Designing a minibinder against PilT

A phenylalanine set in a loop stood out at this site on the twitching motility protein PilT from Oscillatoriophycideae. A lysine and a glutamate lay beside it, and a leucine-rich surface stretched beyond, bordered by polar and acidic residues.

Target sequence: MLAVDTNTFVRLLTQDDEPQYDKSLQIFQKQDIFVPDTVLLETEWVLRFAYNFKPSEICQVFRNLLGLPNVHPTNATLIAQALRWHENSLDFADALHLAQSQSCSVLYTLDAKFAKR

Starting binder, 86 residues: NRRREEFEERAREFYERNIEDQAERAEEVAERDPQAGLLIAILIFVFAFVYQRALENYDEDGEEEYERRMEALKDAIERAIEEALQ

Predicted structure:
């Protein structure tokens, strides 16, 4: 099982560097892949800010990528919930933090926008 | 105004010319290898998203970069399909 970094995802999804895209494609086709939560966070940020993808588009891509039988997230259920919140206007980092904190009675934050969820 | 309309027509023709072939070949791949077919479908989603952004966020100075990017995306998808059908 391979852990992949953010660049591996970005090359595959944006397809803007042919040699690195080809290598990423082979990895996703032939290897068992572990995806850290931090990689998903960074990839979402890159796609949104550097490539102008909308949250709904990023979530559609992520849901399908994480649905591949050889792609292993830390917790598919929590990530799926975070993606649903992200599609509904919650920042992805906030959505993932909330999903990971669901067993707690309250989530403390200094960010007024996040508190309004 | 005329320049934007001409760009949108070129972009639409390129997208429409390629999207049906891509979808048909992705289905062919999926019949043999569902995992590969799903991966190619993800790449086709990106192709469609880039096209949609060009229509929504027209940038006169970005026309050439957009066209180069769409050509690169088309070529990348075709390579993925060819590898999957080997």
């Amino acid at each position: 099982m391979l852990a992949v970094d953010t660049n591996t995802f970005v090359r595959l999804l944006t397809q803007d560097d042919e040699p690195q895209y080809d290598k990423s494609l082979q990895i996703f086709q032939k290897q068992d892949i572990f995806v850290p939560d931090t990689v998903l966070l960074e990839t979402e940020w890159v796609l949104r800010f550097a490539y102008n993808f909308k949250p709904s588009e990023i979530c559609q891509v992520f849901r399908n990528l994480l649905g591949l039988p050889n792609v292993h997230p830390t917790n598919a259920t929590l990530i799926a919930q975070a993606l649903r919140w992200h599609e509904n206007s919650l920042d992805f980092a906030d959505a993932l933090h909330l999903a990971q904190s669901q067993s707690c009675s309250v989530l403390y934050t200094l960010d007024a926008k996040f508190a309004k969820r | 105004n005329r320049r934007r309309e001409e760009f949108e027509e070129r972009a639409r023709e390129f997208y429409e010319r390629n999207i049906e072939d891509q979808a048909e070949r992705a289905e062919e791949v999926a019949e043999r290898d569902p995992q590969a077919g799903l991966l190619i479908a993800i790449l086709i989603f990106v192709f469609a998203f880039v096209y949609q952004r060009a229509l929504e966020n027209y940038d006169e100075d970005g026309e050439e970069e957009y066209e180069r990017r769409m050509e690169a995306l088309k070529d990348a998808i075709e390579r993925a399909i060819e590898e999957a059908l080997q």

The binder began with helix 2 lying across the site. Its Leu38, Leu39, Ile42 and Leu43 met target leucines, its Val46 touched that loop phenylalanine, Phe53, and its Arg53 and Glu56 paired with target Glu57 and Lys54. Helix 3 covered the edge around target Gln15 and Tyr21.

Nothing was measured; all structures and outcomes here were computed predictions. Each trial edited the best binder so far, called the template, and was compared with it.

1. The phenylalanine 49 to tyrosine variant was dropped, as it was predicted to bind far worse. In helix 2, the binder's Phe49 had rested against target Glu57, Gln60 and Val61. With tyrosine, the binder could not be placed reliably. Possibly the added hydroxyl would have been buried without a hydrogen-bond partner.

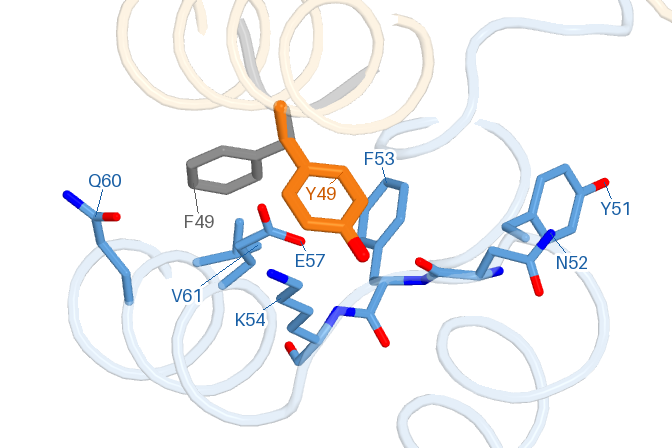
Phenylalanine 49 to tyrosine, overlaid on the template's pose near target Phe53, Glu57, Gln60 and Val61, with the old side chain gray, the new one orange and target residues blue. In every panel, a dashed line is a polar contact in that particular model; some don't hold up in repeat predictions, and the text doesn't count them.

2. The predicted outcome of arginine 53 to aspartate with arginine 79 to alanine was a large loss. The binder's Arg53 had formed a salt bridge with target Glu57, and its Arg79 with target Glu18 and Asp22. No dependable complex emerged. Removing these pairings and putting an acid near Glu57 probably hurt, though the edits could not be judged separately.

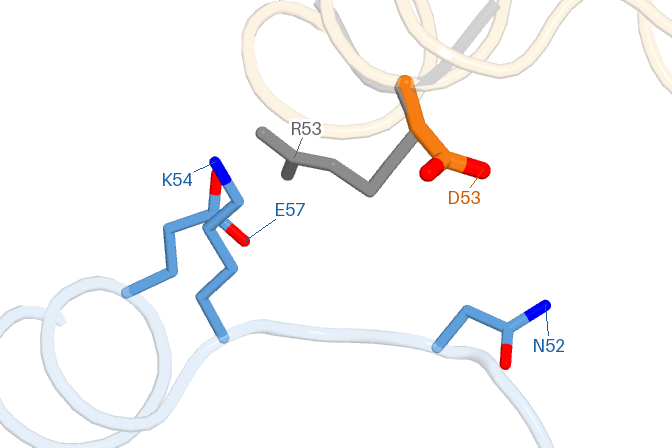
Arginine 53 to aspartate, overlaid on the template's pose beside target Asn52, Lys54 and Glu57.

3. The binder bearing leucine 39 to threonine and leucine 73 to alanine was predicted to engage the target far less tightly than the template. Its Leu39 had covered target Leu25 and Phe28, and its Leu73 had touched target Gln15. The variant's position was uncertain, but shrinking both side chains plausibly removed nonpolar packing from both helices.

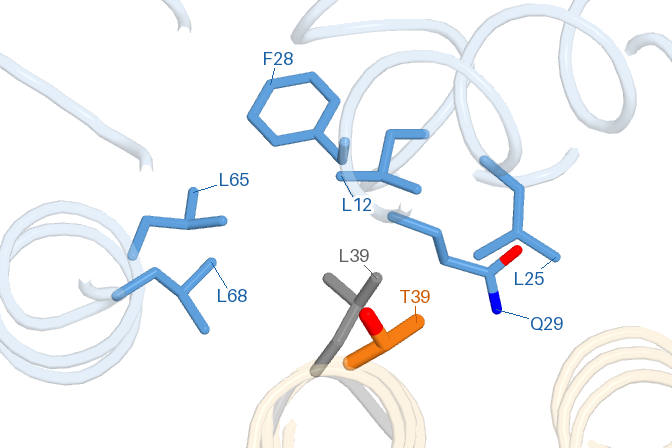
Leucine 39 to threonine, overlaid on the template's pose among target Leu25, Phe28, Gln29 and Leu68.

4. In a word, the prediction for phenylalanine 45 to tyrosine with phenylalanine 49 to isoleucine was better, and by a wide margin. The binder's Tyr45 kept target Gln60 and added Val61, while its Ile49 left those residues, kept Glu57 and reached target Phe53. These helical neighbours may have shared the surface more efficiently, but neither could be credited alone. The pair entered the template.

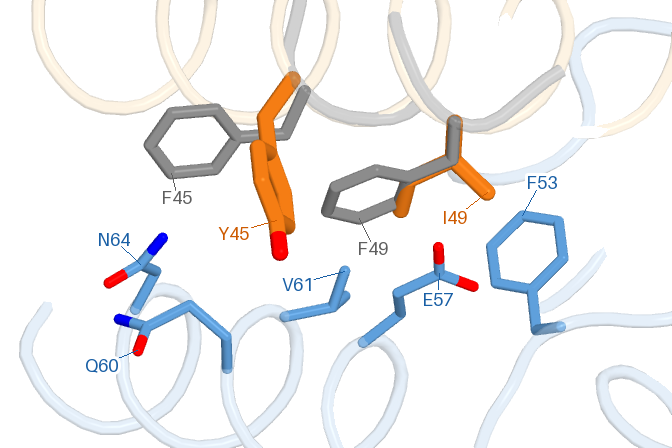
Phenylalanine 45 to tyrosine and phenylalanine 49 to isoleucine, with target Phe53, Glu57, Gln60 and Val61.

5. As for leucine 39 to phenylalanine, alanine 72 to phenylalanine and alanine 76 to lysine, modelled binding was much looser. The binder's Leu39 had sat against target Leu25 and Phe28, its Ala72 near Gln15, and its Ala76 against Gln15 and Tyr21. All three edits added bulk, which suggested crowding, though there was no trustworthy structure to confirm it.

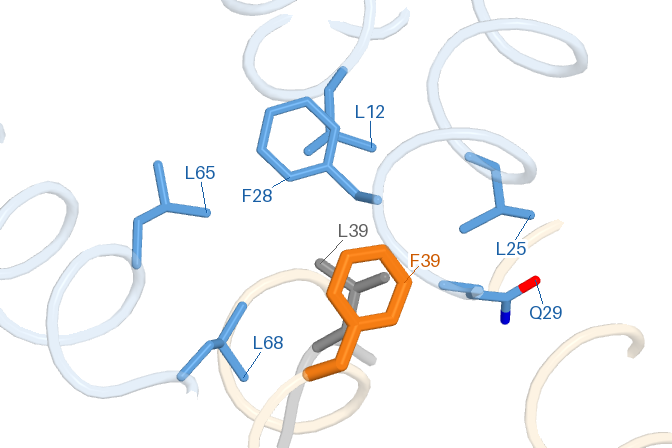
Leucine 39 to phenylalanine, with target Leu25, Phe28, Gln29 and Leu68.

6. Set against the template, the isoleucine 77 to valine variant was predicted to bind about the same. This helix 3 residue only grazed target Gln15 before, and Gln15 and Tyr21 afterwards, so the missing carbon apparently mattered little. The template kept isoleucine.

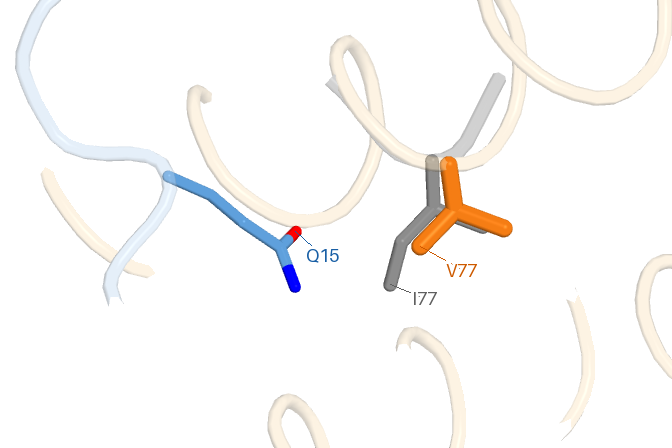
Isoleucine 77 to valine, with target Gln15.

7. The glutamine 52 to proline variant was discarded, with far worse predicted binding. The binder's Gln52 had merely brushed target Glu57, and proline made no lasting contact. Nearby, however, binder Ile49 lost target Phe53 and Glu57, while binder Phe47 gained Leu13 and Thr14. Proline lacks the backbone hydrogen that a helix needs, so it probably distorted helix 2.

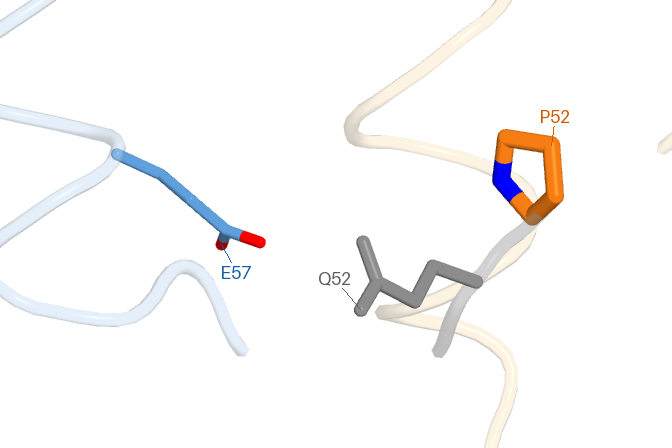
Glutamine 52 to proline, with target Glu57.

8. The computed outcome of leucine 73 to phenylalanine was an improvement in binding. Leucine had reached only target Gln15 from helix 3, whereas the ring spread over Leu13, Thr14 and Gln15. A broad, flat side chain seemed to cover this stretch more fully. Phe73 was carried forward.

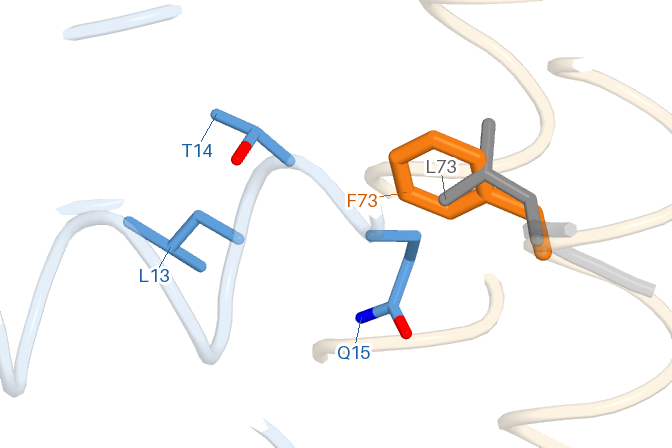
Leucine 73 to phenylalanine, with target Leu13, Thr14 and Gln15.

9. The binder bearing glutamate 56 to alanine was expected to hold the target less tightly than the template. Its Glu56 had made a salt bridge with target Lys54, and alanine offered no stable contact in exchange. Since the edit came alone, it suggested that this charge pair was useful.

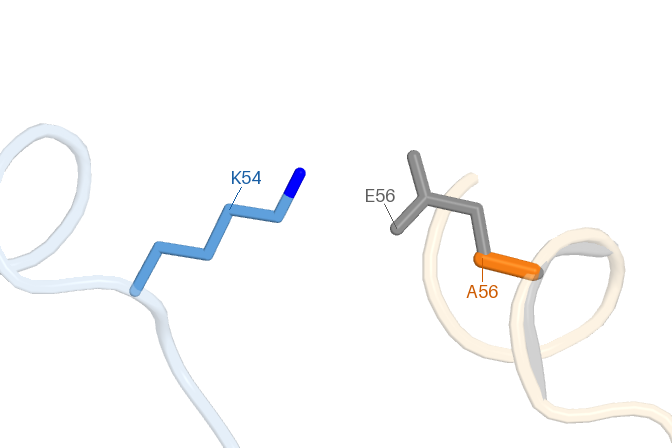
Glutamate 56 to alanine, with target Lys54.

10. Taken together, glutamine 35 to isoleucine, glutamine 52 to arginine and arginine 53 to asparagine had a one-word prediction: better. The binder's Ile35 stayed on target Pro69 and Asn70 but gave up a hydrogen bond to the latter. Its Arg52 took over the salt bridge to target Glu57 from position 53 and hydrogen-bonded to the backbone of target Asn52, despite lying near the positive Lys54. Binder Asn53 made only light contact. All three edits joined the template, their separate shares unresolved by this trial.

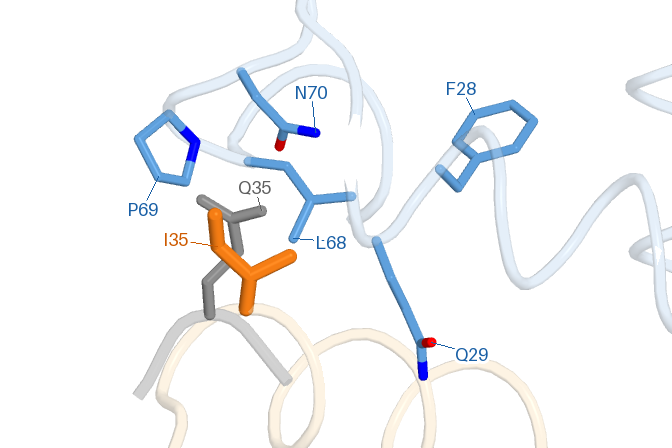
Glutamine 35 to isoleucine, with target Gln29, Leu68, Pro69 and Asn70.

11. With alanine 80 to glutamate, the binder was modelled to bind much like the template. Alanine had scarcely reached the target, while glutamate lay against target Leu25 and hydrogen-bonded to Gln29. Binder Leu39 lost its own contact with Leu25, however, and binder Ala76 its backbone hydrogen bond to target Tyr21. Gains and losses may have cancelled, and the edit was not kept.

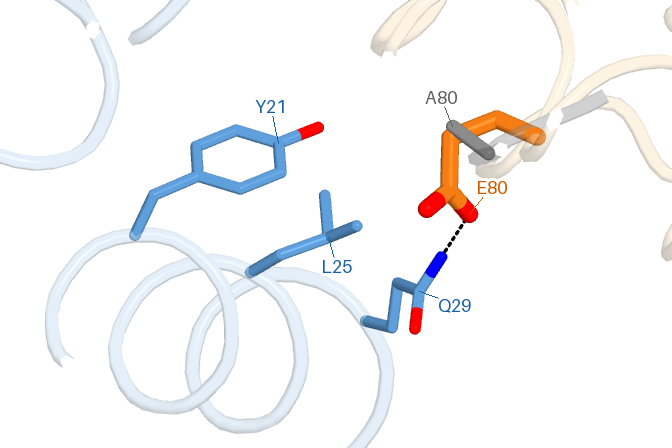
Alanine 80 to glutamate, with target Tyr21, Leu25 and Gln29.

12. Compared with the template, the variant with isoleucine 35 to leucine and alanine 72 to asparagine had about equal predicted affinity. The binder's Leu35 kept target Asn70 and traded Pro69 for Gln29 and Leu68, and its Asn72 hydrogen-bonded to the backbone of target Gln15. The new contacts brought no evident net benefit, so the template stood.

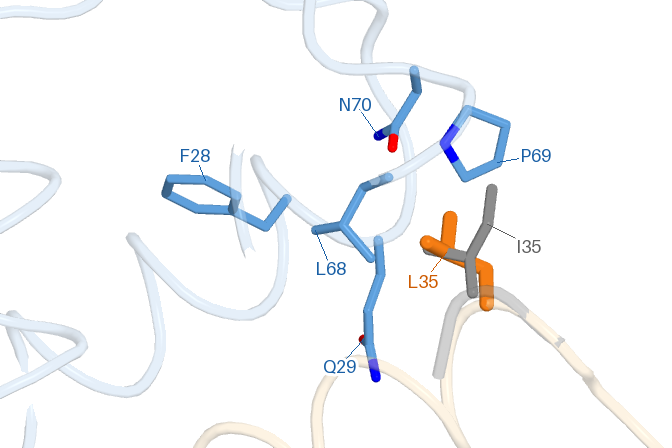
Isoleucine 35 to leucine, with target Gln29, Leu68, Pro69 and Asn70.

13. The variant with arginine 68 to phenylalanine and alanine 80 to lysine was dropped for worse predicted binding. The binder's Arg68 had formed a salt bridge with target Asp16, whereas phenylalanine found no steady partner. Its Lys80 reached target Leu25 and Gln29, as glutamate had done without penalty. That pointed to the lost salt bridge, although lysine's positive charge might also have contributed.

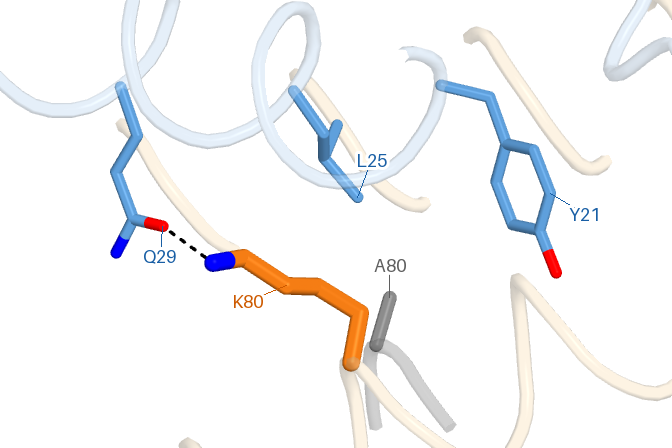
Alanine 80 to lysine, with target Tyr21, Leu25 and Gln29.

14. The outcome of isoleucine 49 to glutamine was a large loss in predicted binding. Glutamine still touched target Glu57 but no longer met the ring of target Phe53. Together with the tyrosine in trial 1, this suggested that position 49 needed a wholly nonpolar side chain.

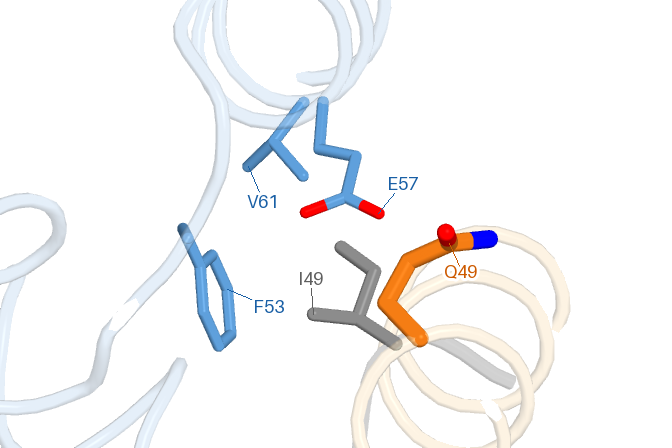
Isoleucine 49 to glutamine, with target Phe53, Glu57 and Val61.

15. The binder bearing glutamate 83 to leucine was computed to engage the target about as tightly as the template. A hydrogen bond to target Gln26 gave way to a glancing contact with Leu25. Hydrogen bonds at an interface's edge compete with water, which may explain why this one seemed dispensable. The edit was set aside.

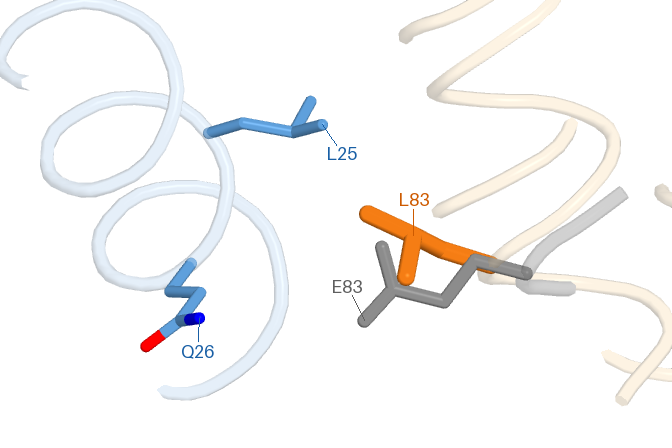
Glutamate 83 to leucine, with target Leu25 and Gln26.

16. Summed up in a word, the prediction for leucine 38 to glycine was better. Leucine had leaned on target Leu68, which glycine hardly reached. Elsewhere, binder Arg68 gained a hydrogen bond to the backbone of target Gln15, while binder Ala76 lost one to target Tyr21. The contacts did not explain the gain, and glycine usually destabilizes a helix. Gly38 nevertheless became part of the template.

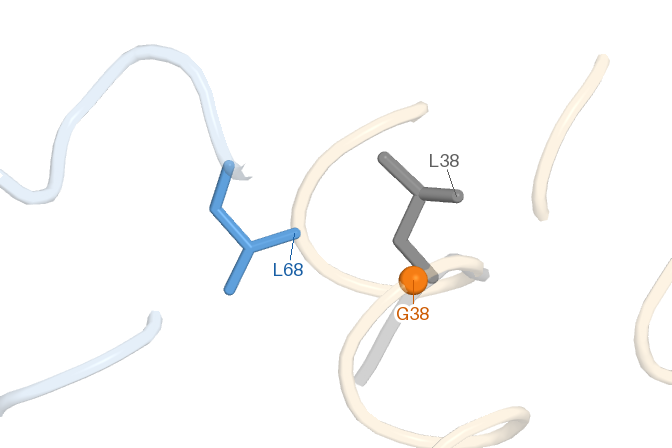
Leucine 38 to glycine, with target Leu68.

17. As for isoleucine 35 to phenylalanine, alanine 76 to lysine and arginine 79 to lysine, predicted binding was far looser. The binder's Phe35 added target Gln29 and Leu68, but its Leu39 lost both, as though displaced. Its Lys76 spread from target Tyr21 to Gln15 and Glu18, while its Lys79 failed to keep arginine's salt bridges to Glu18 and Asp22. Any of these could have hurt, and keeping the positive charge had not preserved the pairing.

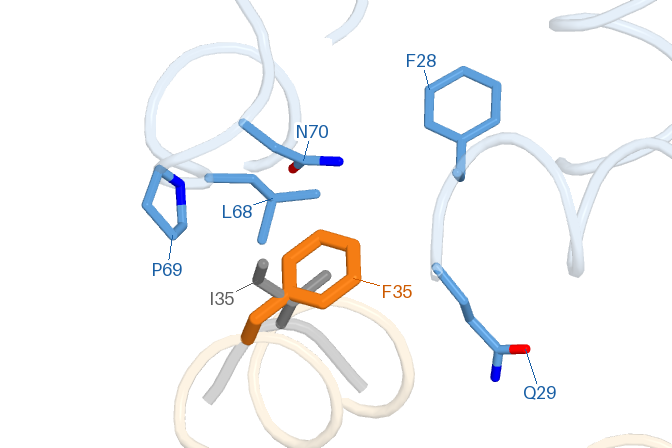
Isoleucine 35 to phenylalanine, with target Gln29, Leu68, Pro69 and Asn70.

18. Against the template, the isoleucine 35 to glutamine variant was predicted to bind more weakly. Glutamine hydrogen-bonded to the backbone of target Phe28 and Gln29 and kept Asn70, but left Pro69. This reversal isolated one edit from trial 10 and suggested that nonpolar packing was worth more here than polar bonds, which carry the cost of shedding water.

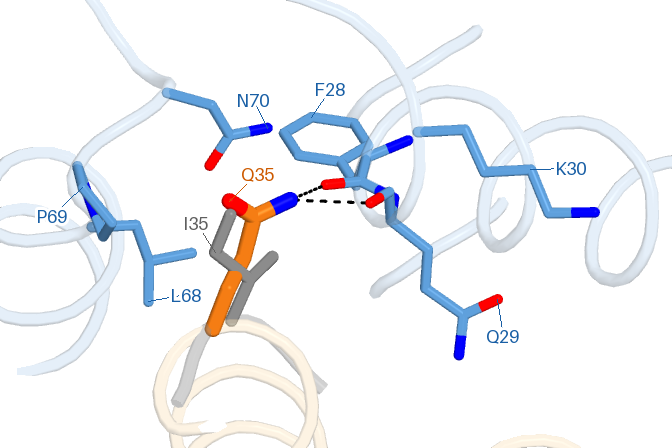
Isoleucine 35 to glutamine, with target Phe28, Gln29, Pro69 and Asn70.

19. The variant with isoleucine 42 to histidine, asparagine 53 to lysine and alanine 72 to leucine was rejected, with far worse modelled binding. The binder's His42 kept target Asn64 and Leu65, added Leu13 and Val61, and hydrogen-bonded to the Leu12 backbone. Its Lys53 lost the hydrogen bond to the backbone of target Asn52 and moved onto target Phe53, which binder Val46 no longer touched. Its Leu72 only skimmed target Gln15, where alanine had packed. Burying a polar ring among leucines was one plausible cause, but no edit was tested alone.

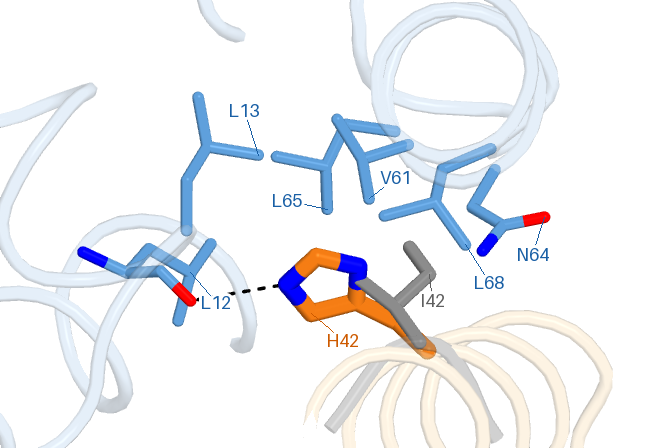
Isoleucine 42 to histidine, with target Leu12, Leu13, Val61, Asn64 and Leu65.

The best design was the template from trial 16, predicted to bind far better than the start and modelled with a confident interface. It carried Ile35, Gly38, Tyr45, Ile49, Arg52, Asn53 and Phe73.

Final sequence: NRRREEFEERAREFYERNIEDQAERAEEVAERDPIAGGLIAILIYVFAIVYRNALENYDEDGEEEYERRMEAFKDAIERAIEEALQ

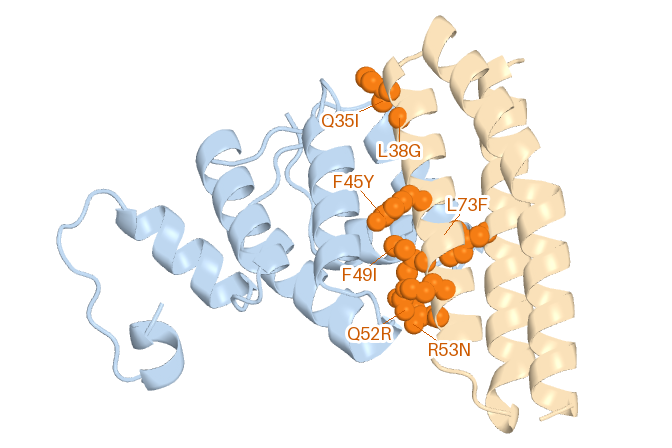
The whole final complex, with the target pale blue, the binder pale orange and side chains that differ from the start as orange spheres.

The predictions favored a largely nonpolar face on binder helix 2. That meant isoleucine or perhaps leucine at 35 near target Asn70, Leu39 and Ile42 against the target's leucines, and Val46 and Ile49 against target Phe53, with binder Tyr45 alongside. Position 38 needed no side chain. On helix 3, they favored an aromatic ring at 73 over target Leu13 to Gln15.

Around this core, they favored complementary charges: binder Glu56 for target Lys54, Arg52 for target Glu57, Arg68 and Arg69 for target Asp16, and Arg79 for target Glu18 and Asp22. Only the first of these pairs was tested alone. The predictions disfavored removing it, putting a polar group at 49, or placing proline at 52 within helix 2. Less certainly, since those edits came in groups, they also disfavored threonine or phenylalanine at 39, histidine at 42, lysine at 76, and the loss of arginine at 68 or 79.